A nanobody on the helical face of an HPr family phosphocarrier protein

One arginine in the third binding loop (CDR3) of this nanobody sits between two acidic residues of its target, forming salt bridges with both. It also hydrogen-bonds to the target's backbone and lies against a tyrosine. The target is an HPr family phosphocarrier protein from Ectobacillus, and the chain studied may be one domain of it. Around the arginine, the second loop (CDR2) lies along two target helices that offer both charged and greasy surface.

Every structure and every effect described here was computed, not measured; the effects are likely, but they remain unverified.

Target sequence: MRVWETTLQKEWTLRYCQELVAELGLYEADFLLKTKDKTINMKSLLGLCSLLLQEGESVTICVFGDDEEEALHAVKQLFHTNQPS

Starting nanobody sequence: EVQLVESGGGLVQPGGSLRLSCAASGRTFSDYTMAWFRQAPGQEREFVAGISSSGALELYADSVRGRFTNSRDNSKNTLYLQMNSLRAEDTAVYYCAALSLPALRGGYFKKAADYWGQGTLVTVSS

Co-folded model of the target and the binder:
């Protein structure tokens, strides 16, 4: 299992969520996003889009599976690429 | 049928910069996930960078992250690769590729790509 801590961005579009879910679905690994209140399956569009309401919160992303190293490198690049600064 | 034509390759010194273009013709460019691959002599084609059909997602090989930036202009049917801080190991033929599925993962993209360009040579040498 690989673990990555980061900060949640609030300005995700529906298109970004759709594309992110599709891309993460190509990996064998599972992606869990943990907040203080909930755990989200990042391969679930509904779950992922619910995070648009929690700006600035520290989150933990857990990646586990046979390709977890490659999957971790992918999610680190994909998670924040289209956020307004 | 889509044709992809790369341009912008050439000889550049280490530390220099180069911008590659990939012009697409034929079907709707905005429906495709696009990527750059490169191939040095005696090597397999390796993933360099990819960009989703909307441009919302980008993915880079670790060897180029921070130095290369891909982008797309769907109104001009063109994919770009800005290469900065070039090194001798970046010497290769660079190819653009198109895939009608939403997939950036390089190994998957390489096997599933619908179209490939003919390539443009980049040589980094002092």
């Amino acid at each position: 299992m690989r673990v990555w801590e980061t900060t949640l961005q609030k300005e995700w579009t529906l298109r970004y969520c759709q594309e992110l879910v599709a891309e993460l679905g190509l990996y064998e690994a599972d992606f869990l996003l943990k907040t203080k209140d909930k755990t989200i399956n990042m391969k679930s569009l509904l779950g992922l889009c619910s995070l648009l309401l929690q700006e600035g919160e520290s989150v933990t992303i857990c990646v586990f599976g046979d390709d977890e190293e490659e999957a971790l490198h992918a999610v680190k690049q994909l998670f924040h690429t289209n956020q307004p600064s | 049928e889509v044709q992809l034509v790369e341009s912008g390759g050439g000889l550049v010194q280490p530390g220099g910069s180069l911008r590659l273009s990939c012009a697409a013709s034929g079907r709707t460019f905005s429906d495709y996930t696009m990527a750059w691959f490169r191939q040095a002599p005696g090597q397999e084609r390796e993933f360099v960078a990819g960009i989703s059909s909307s441009g919302a997602l980008e993915l880079y090989a670790d060897s180029v992250r921070g130095r290369f930036t891909n982008s797309r202009d769907n109104s001009k049917n063109t994919l770009y690769l800005q290469m900065n801080s070039l090194r001798a190991e970046d010497t290769a033929v660079y190819y653009c590729a198109a895939l009608s599925l939403p997939a950036l993962r390089g190994g998957y993209f390489k096997k599933a790509a619908d179209y490939w360009g003919q390539g443009t040579l980049v040589t980094v040498s002092s």

Residues are numbered sequentially along each chain, not by an antibody scheme. The arginine is binder Arg105, and its acidic partners are target Asp67 and Glu70. Each variant below was built on the current lead, meaning the best design up to that point; the first lead was the starting nanobody.

1. The first change was p.Ser54His, in CDR2. Binder Ser54 lay against target Arg15 and hydrogen-bonded to target Glu19. When p.Ser54His was introduced into the current lead, predicted binding was greatly weakened, so serine stayed. The model could not place the variant reliably, so no new contacts can be described. Histidine is much larger than serine, and may have been too bulky for this spot.

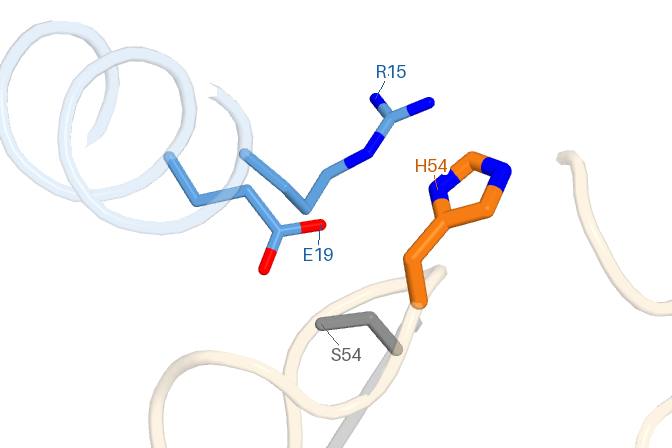
Binder p.Ser54His beside target Arg15 and Glu19, with the old side chain in gray, the new one in orange and the target's residues in blue. Only one of the repeated predictions is pictured each time, with dashes for its possible hydrogen bonds; only those that persist from model to model count as bonds in the text.

2. Next came p.Gly55Ser/p.Leu57Lys/p.Arg105Tyr. Binder Gly55 made only slight contact with target Asn82, Leu57 packed against target Tyr16, Glu19 and Leu78, and Arg105 made the contacts described above, including those to target Asp67 and Glu70. It was predicted binding to the target that was assessed, and this variant bound much less strongly than the current lead, which was kept. No dependable arrangement emerged. Replacing a greasy leucine with a charged lysine and removing arginine's charge could both have hurt, but this variant cannot separate them.

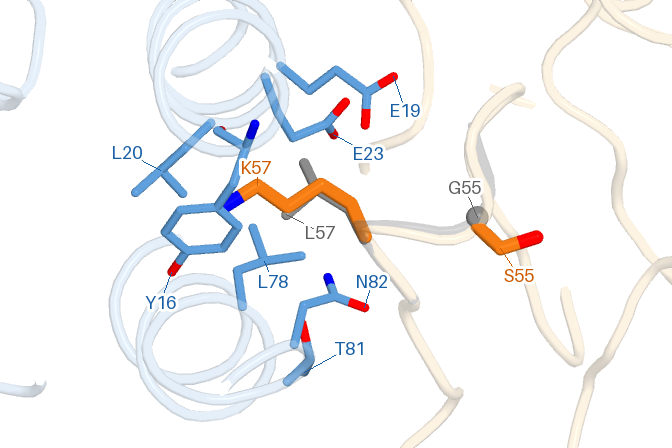
Binder p.Leu57Lys and p.Gly55Ser, laid onto the earlier design's pose, near target Tyr16, Glu19, Leu78 and Asn82.

3. The variant p.Arg105Tyr tested one of those changes alone. Besides its salt bridges, binder Arg105 hydrogen-bonded through its own backbone to target Glu23 and through its side chain to the backbone of target Leu26, and it packed on target Tyr27. With p.Arg105Tyr, the binder appeared, in the model, to bind the target far less tightly, and arginine was retained. The new tyrosine's contacts could not be resolved. The likely reason is charge: tyrosine cannot form salt bridges with target Asp67 and Glu70.

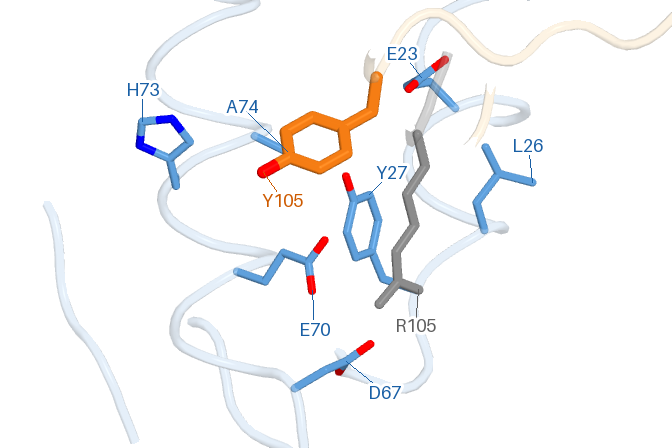
Binder p.Arg105Tyr near target Glu23, Leu26, Tyr27, Asp67 and Glu70.

4. In p.Leu59Phe, the change fell on a CDR2 leucine that packed against target Ala74 and Gln77. There was reason to expect that p.Leu59Phe made binding to the target much weaker, and the current lead was unchanged. The prediction gave no trustworthy position for the phenylalanine. Its larger, aromatic side chain may simply have been too big for the space leucine filled.

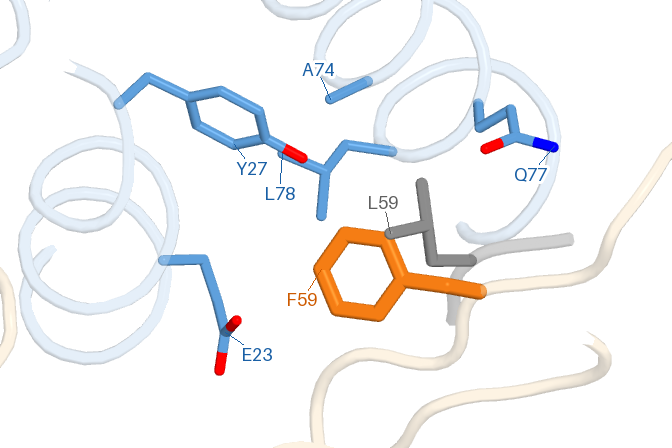
Binder p.Leu59Phe near target Ala74, Gln77 and Leu78.

5. Three changes were combined in p.Ala56Arg/p.Pro102Phe/p.Ala113Val. Binder Ala56 packed on target Tyr16 and hydrogen-bonded through its backbone to target Asn82; Pro102 packed on target Ala22; Ala113 had no steady contact. When the three were introduced into the current lead, predicted binding was greatly weakened, and none was kept. The complex was not modelled with confidence. Arginine and phenylalanine are both far bulkier than the residues they replaced, but the fault cannot be assigned to either.

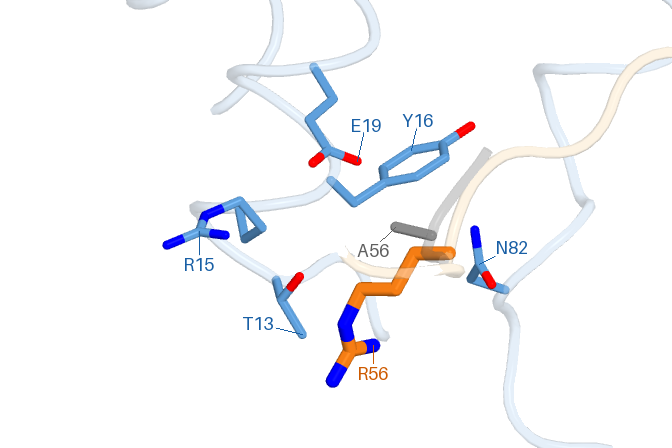
Binder p.Ala56Arg, laid onto the earlier design's pose, near target Arg15, Tyr16, Glu19 and Asn82.

6. The change p.Ser53Arg altered a CDR2 serine that only grazed target Glu19. In the computed assessment of binding, the variant bound less strongly than the current lead, so Ser53 remained. Where the arginine would settle was unclear. An opposite charge near target Glu19 did not bring a predicted gain; the added bulk may have outweighed it.

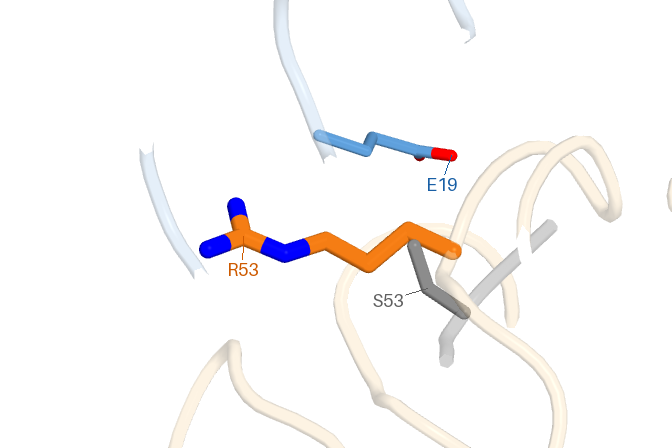
Binder p.Ser53Arg beside target Glu19.

7. With p.Arg105Gln, attention returned to the arginine that bridged target Asp67 and Glu70 and also engaged target Glu23, Leu26 and Tyr27. The binder was predicted to bind the target less tightly, and Arg105 was kept. No firm contacts could be assigned to glutamine. It is polar but uncharged, so, like tyrosine, it could not replace the salt bridges.

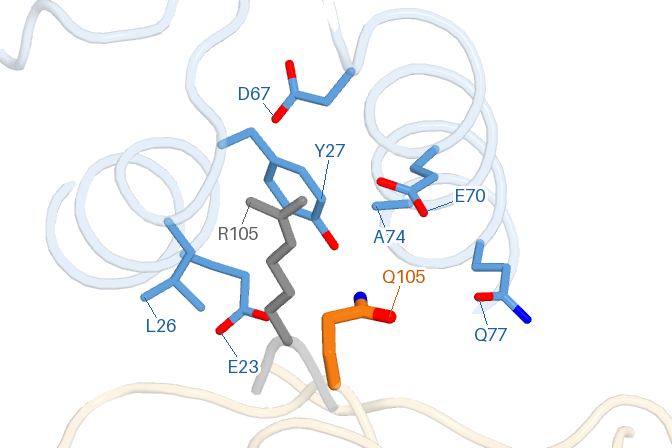
Binder p.Arg105Gln near target Glu23, Leu26, Tyr27, Asp67 and Glu70.

8. The variant p.Glu58Asp shortened an acidic CDR2 side chain that brushed target Gln77, Leu78 and Thr81. There was reason to expect that p.Glu58Asp made binding to the target weaker, and glutamate stayed in the lead. The variant's pose was too uncertain to interpret. Since the charge was the same, the shorter side chain is the likelier cause, although the original contacts were slight.

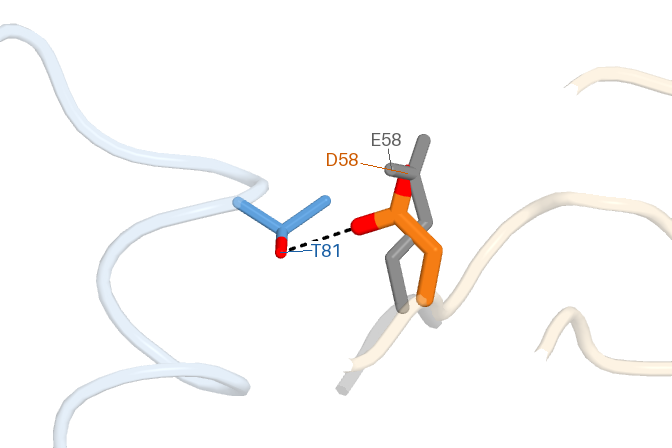
Binder p.Glu58Asp beside target Thr81.

9. In p.Gly55Pro/p.Ala56Thr/p.Pro102Leu, the three original residues respectively grazed target Asn82, packed on target Tyr16 with a backbone hydrogen bond to target Asn82, and packed on target Ala22. When these changes were introduced into the current lead, predicted binding was greatly weakened, and all three were dropped. The model offered no settled interface, and nothing in the contacts shows which change was responsible.

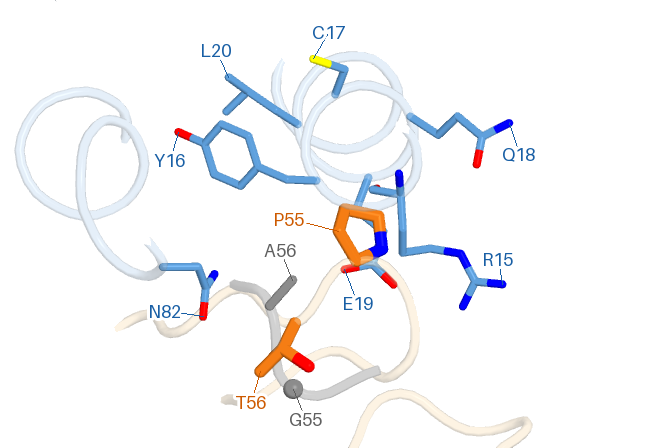
Binder p.Ala56Thr and p.Gly55Pro, laid onto the earlier design's pose, near target Arg15, Tyr16, Glu19 and Asn82.

10. The change p.Leu57Thr isolated the CDR2 leucine that packed on target Tyr16, Glu19 and Leu78. By prediction, the variant bound much less strongly than the current lead, so leucine was retained. Threonine's contacts could not be determined. It is smaller and more polar than leucine, and so probably a poorer partner for this partly greasy patch.

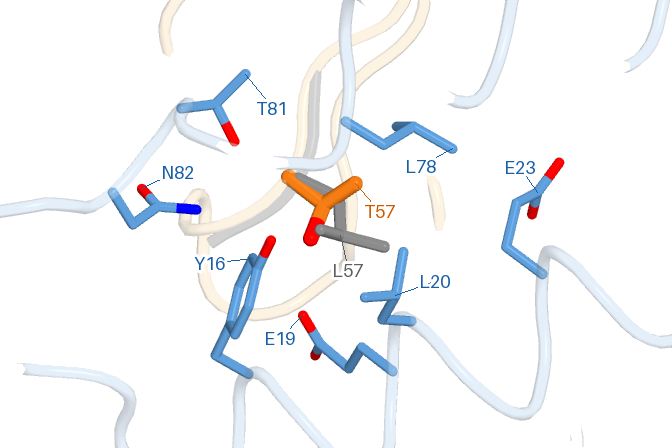
Binder p.Leu57Thr, laid onto the earlier design's pose, near target Tyr16, Glu19 and Leu78.

11. The variant p.Leu101Ile exchanged one greasy CDR3 residue for another of the same size. Binder Leu101 had no steady contact with the target. With p.Leu101Ile, the binder appeared, in the model, to bind the target more tightly, and the change was carried forward into a new lead. Ile101 did not touch the target steadily either, so the contacts do not explain the gain.

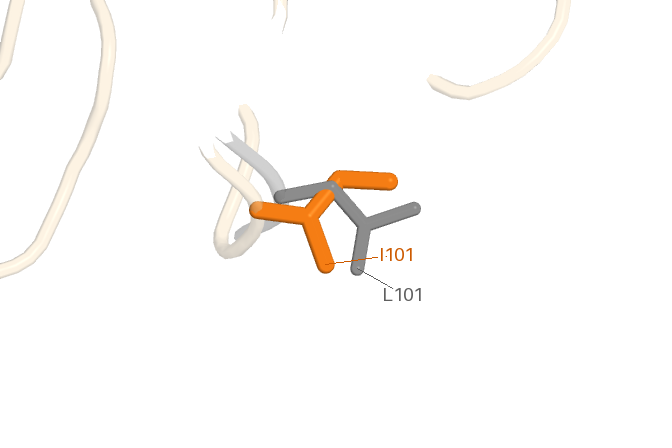
Binder p.Leu101Ile, with no target residue close enough to be drawn.

12. On this new lead, p.Ser54Lys was tried. Binder Ser54 still packed on target Arg15 and hydrogen-bonded to target Glu19, now through its backbone as well. There was reason to expect that p.Ser54Lys made binding to the target much weaker, and serine stayed. No reliable pose was obtained. Lysine, like histidine earlier, is much larger than serine, which again suggests limited room.

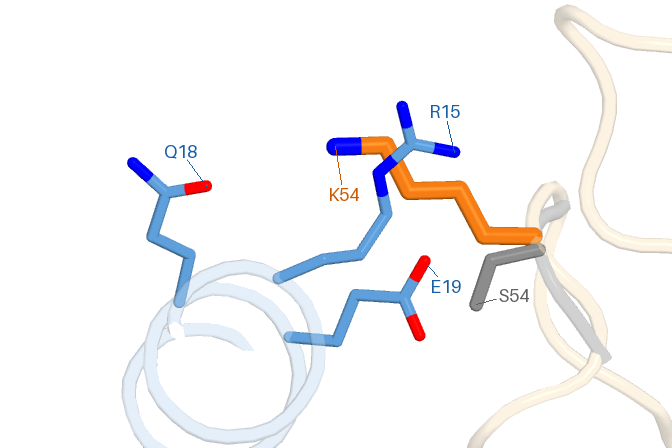
Binder p.Ser54Lys, laid onto the earlier design's pose, near target Arg15, Gln18 and Glu19.

13. Three changes met in p.Leu59Val/p.Pro102Glu/p.Arg105Tyr. Binder Leu59 packed on target Ala74, Gln77 and Leu78, Pro102 on target Ala22, and Arg105 kept its salt bridges and other contacts. When these changes were introduced into the current lead, predicted binding was greatly weakened, and none was adopted. The modelled interface was not dependable. Losing Arg105 had been costly by itself, so it probably contributed; the share of the other two is unknown.

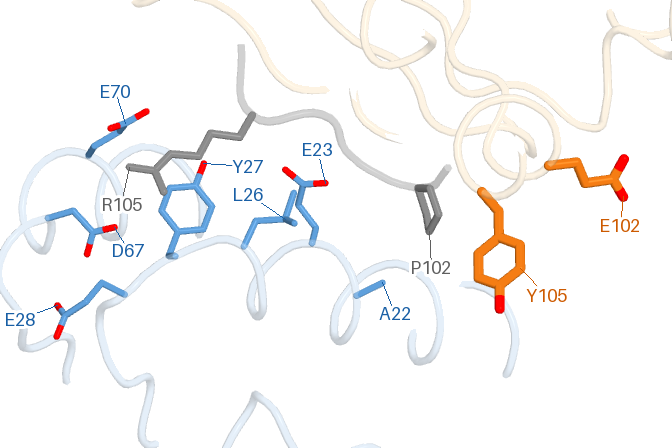
Binder p.Arg105Tyr and p.Pro102Glu, laid onto the earlier design's pose, near target Ala22, Glu23, Leu26, Tyr27, Asp67 and Glu70.

14. The variant p.Gly106Pro changed the residue next to Arg105. Binder Gly106 had no steady contact with the target. In the computed assessment, the variant bound more strongly than the current lead, and Pro106 joined Ile101 in the new one. Proline, being larger than glycine, lightly touched target Glu70. So slight a contact hardly accounts for the improvement.

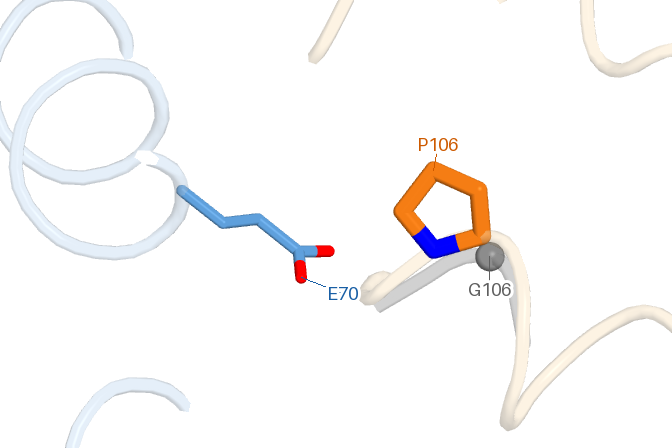
Binder p.Gly106Pro beside target Glu70.

15. Next was p.Ala56Tyr/p.Ala103His/p.Arg105Tyr. Binder Ala56 packed on target Tyr16, with its backbone now hydrogen-bonded to target His80; Ala103 grazed target Glu23 and Leu26; Arg105 held its usual contacts. With these changes, the binder was predicted to bind the target far less tightly, and the lead stood. No new contacts could be trusted. The lost arginine charge again probably mattered, while the other changes cannot be judged separately.

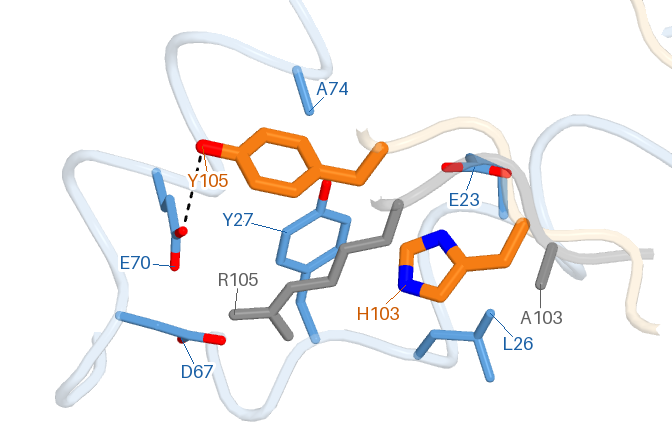
Binder p.Arg105Tyr and p.Ala103His near target Glu23, Leu26, Tyr27, Asp67 and Glu70.

16. The change p.Gly107Ser affected a CDR3 glycine without steady target contact. There was reason to expect that p.Gly107Ser made binding to the target neither stronger nor weaker, and it was not carried forward. Ser107 made no steady contact either, which is consistent with so small an effect.

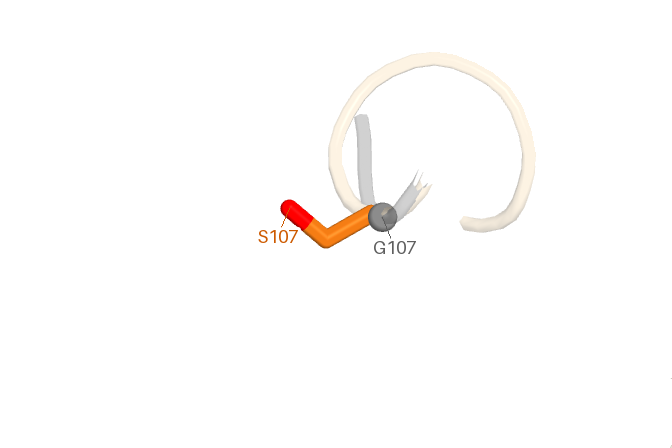
Binder p.Gly107Ser, with no target residue close enough to be drawn.

17. The variant p.Ala56Ile/p.Gly107Ser/p.Ala112Asn combined that serine with two other changes. Binder Ala56 packed on target Tyr16 and hydrogen-bonded through its backbone to target His80; Gly107 and Ala112 had no steady contact. When the three were introduced into the current lead, predicted binding improved, and all were carried forward. Ile56 packed on target Arg15, Tyr16 and Glu19, while Ser107 and Asn112 still touched nothing steadily. Some neighboring contacts disappeared: Ser53's hydrogen bond to target Glu19, and Ser54's packing on target Arg15 and backbone bond to target Glu19. Isoleucine's larger greasy surface may have compensated, but its effect was not separated from that of Asn112.

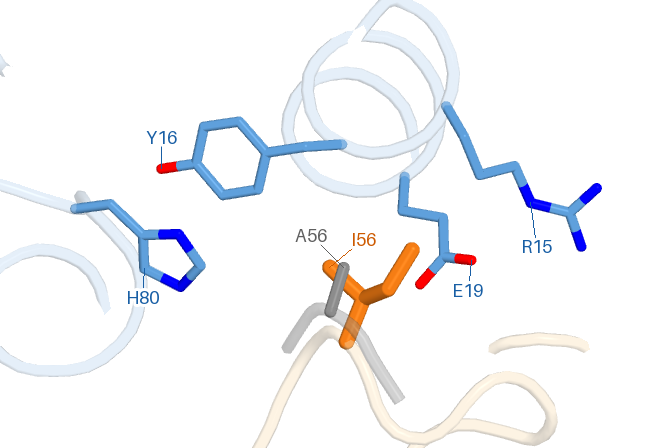
Binder p.Ala56Ile near target Arg15, Tyr16, Glu19 and His80.

This last variant was the best overall, and was predicted to bind far more strongly than the starting nanobody. It carried p.Ala56Ile, p.Leu101Ile, p.Gly106Pro, p.Gly107Ser and p.Ala112Asn.

Final nanobody sequence: EVQLVESGGGLVQPGGSLRLSCAASGRTFSDYTMAWFRQAPGQEREFVAGISSSGILELYADSVRGRFTNSRDNSKNTLYLQMNSLRAEDTAVYYCAALSIPALRPSYFKKNADYWGQGTLVTVSS

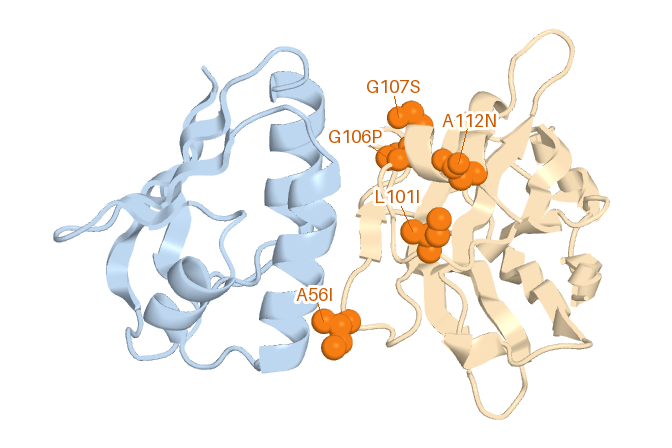
The whole final complex, with the target in pale blue, the binder in pale orange and the side chains that differ from the start as orange spheres.

What this target wants from a binder, as far as the predictions go, is a positive charge in CDR3 and well-fitted greasy side chains in CDR2. At position 105 they favor arginine, facing target Asp67 and Glu70; neither tyrosine nor glutamine replaced it. At 57 they favor leucine against target Tyr16, Glu19 and Leu78, and advise against threonine; lysine was tried only in company. At 59 they favor leucine near target Ala74 and Gln77 over phenylalanine, with valine unresolved.

Position 54 appears to need a small polar residue near target Glu19, since serine outperformed both histidine and lysine. Serine at 53 and glutamate at 58 were also preferred to the single replacements tried. At 56, isoleucine is promising against target Arg15, Tyr16 and Glu19, but every change there was tested alongside others, so the poor showing of arginine, threonine and tyrosine is not clear evidence against them. The same doubt covers all replacements of Pro102.

Finally, the predictions favor isoleucine at 101 and proline at 106, although direct contacts do not explain why. Residues away from the interface can therefore be worth testing, while the arginine and the close-fitting CDR2 side chains are best left in place.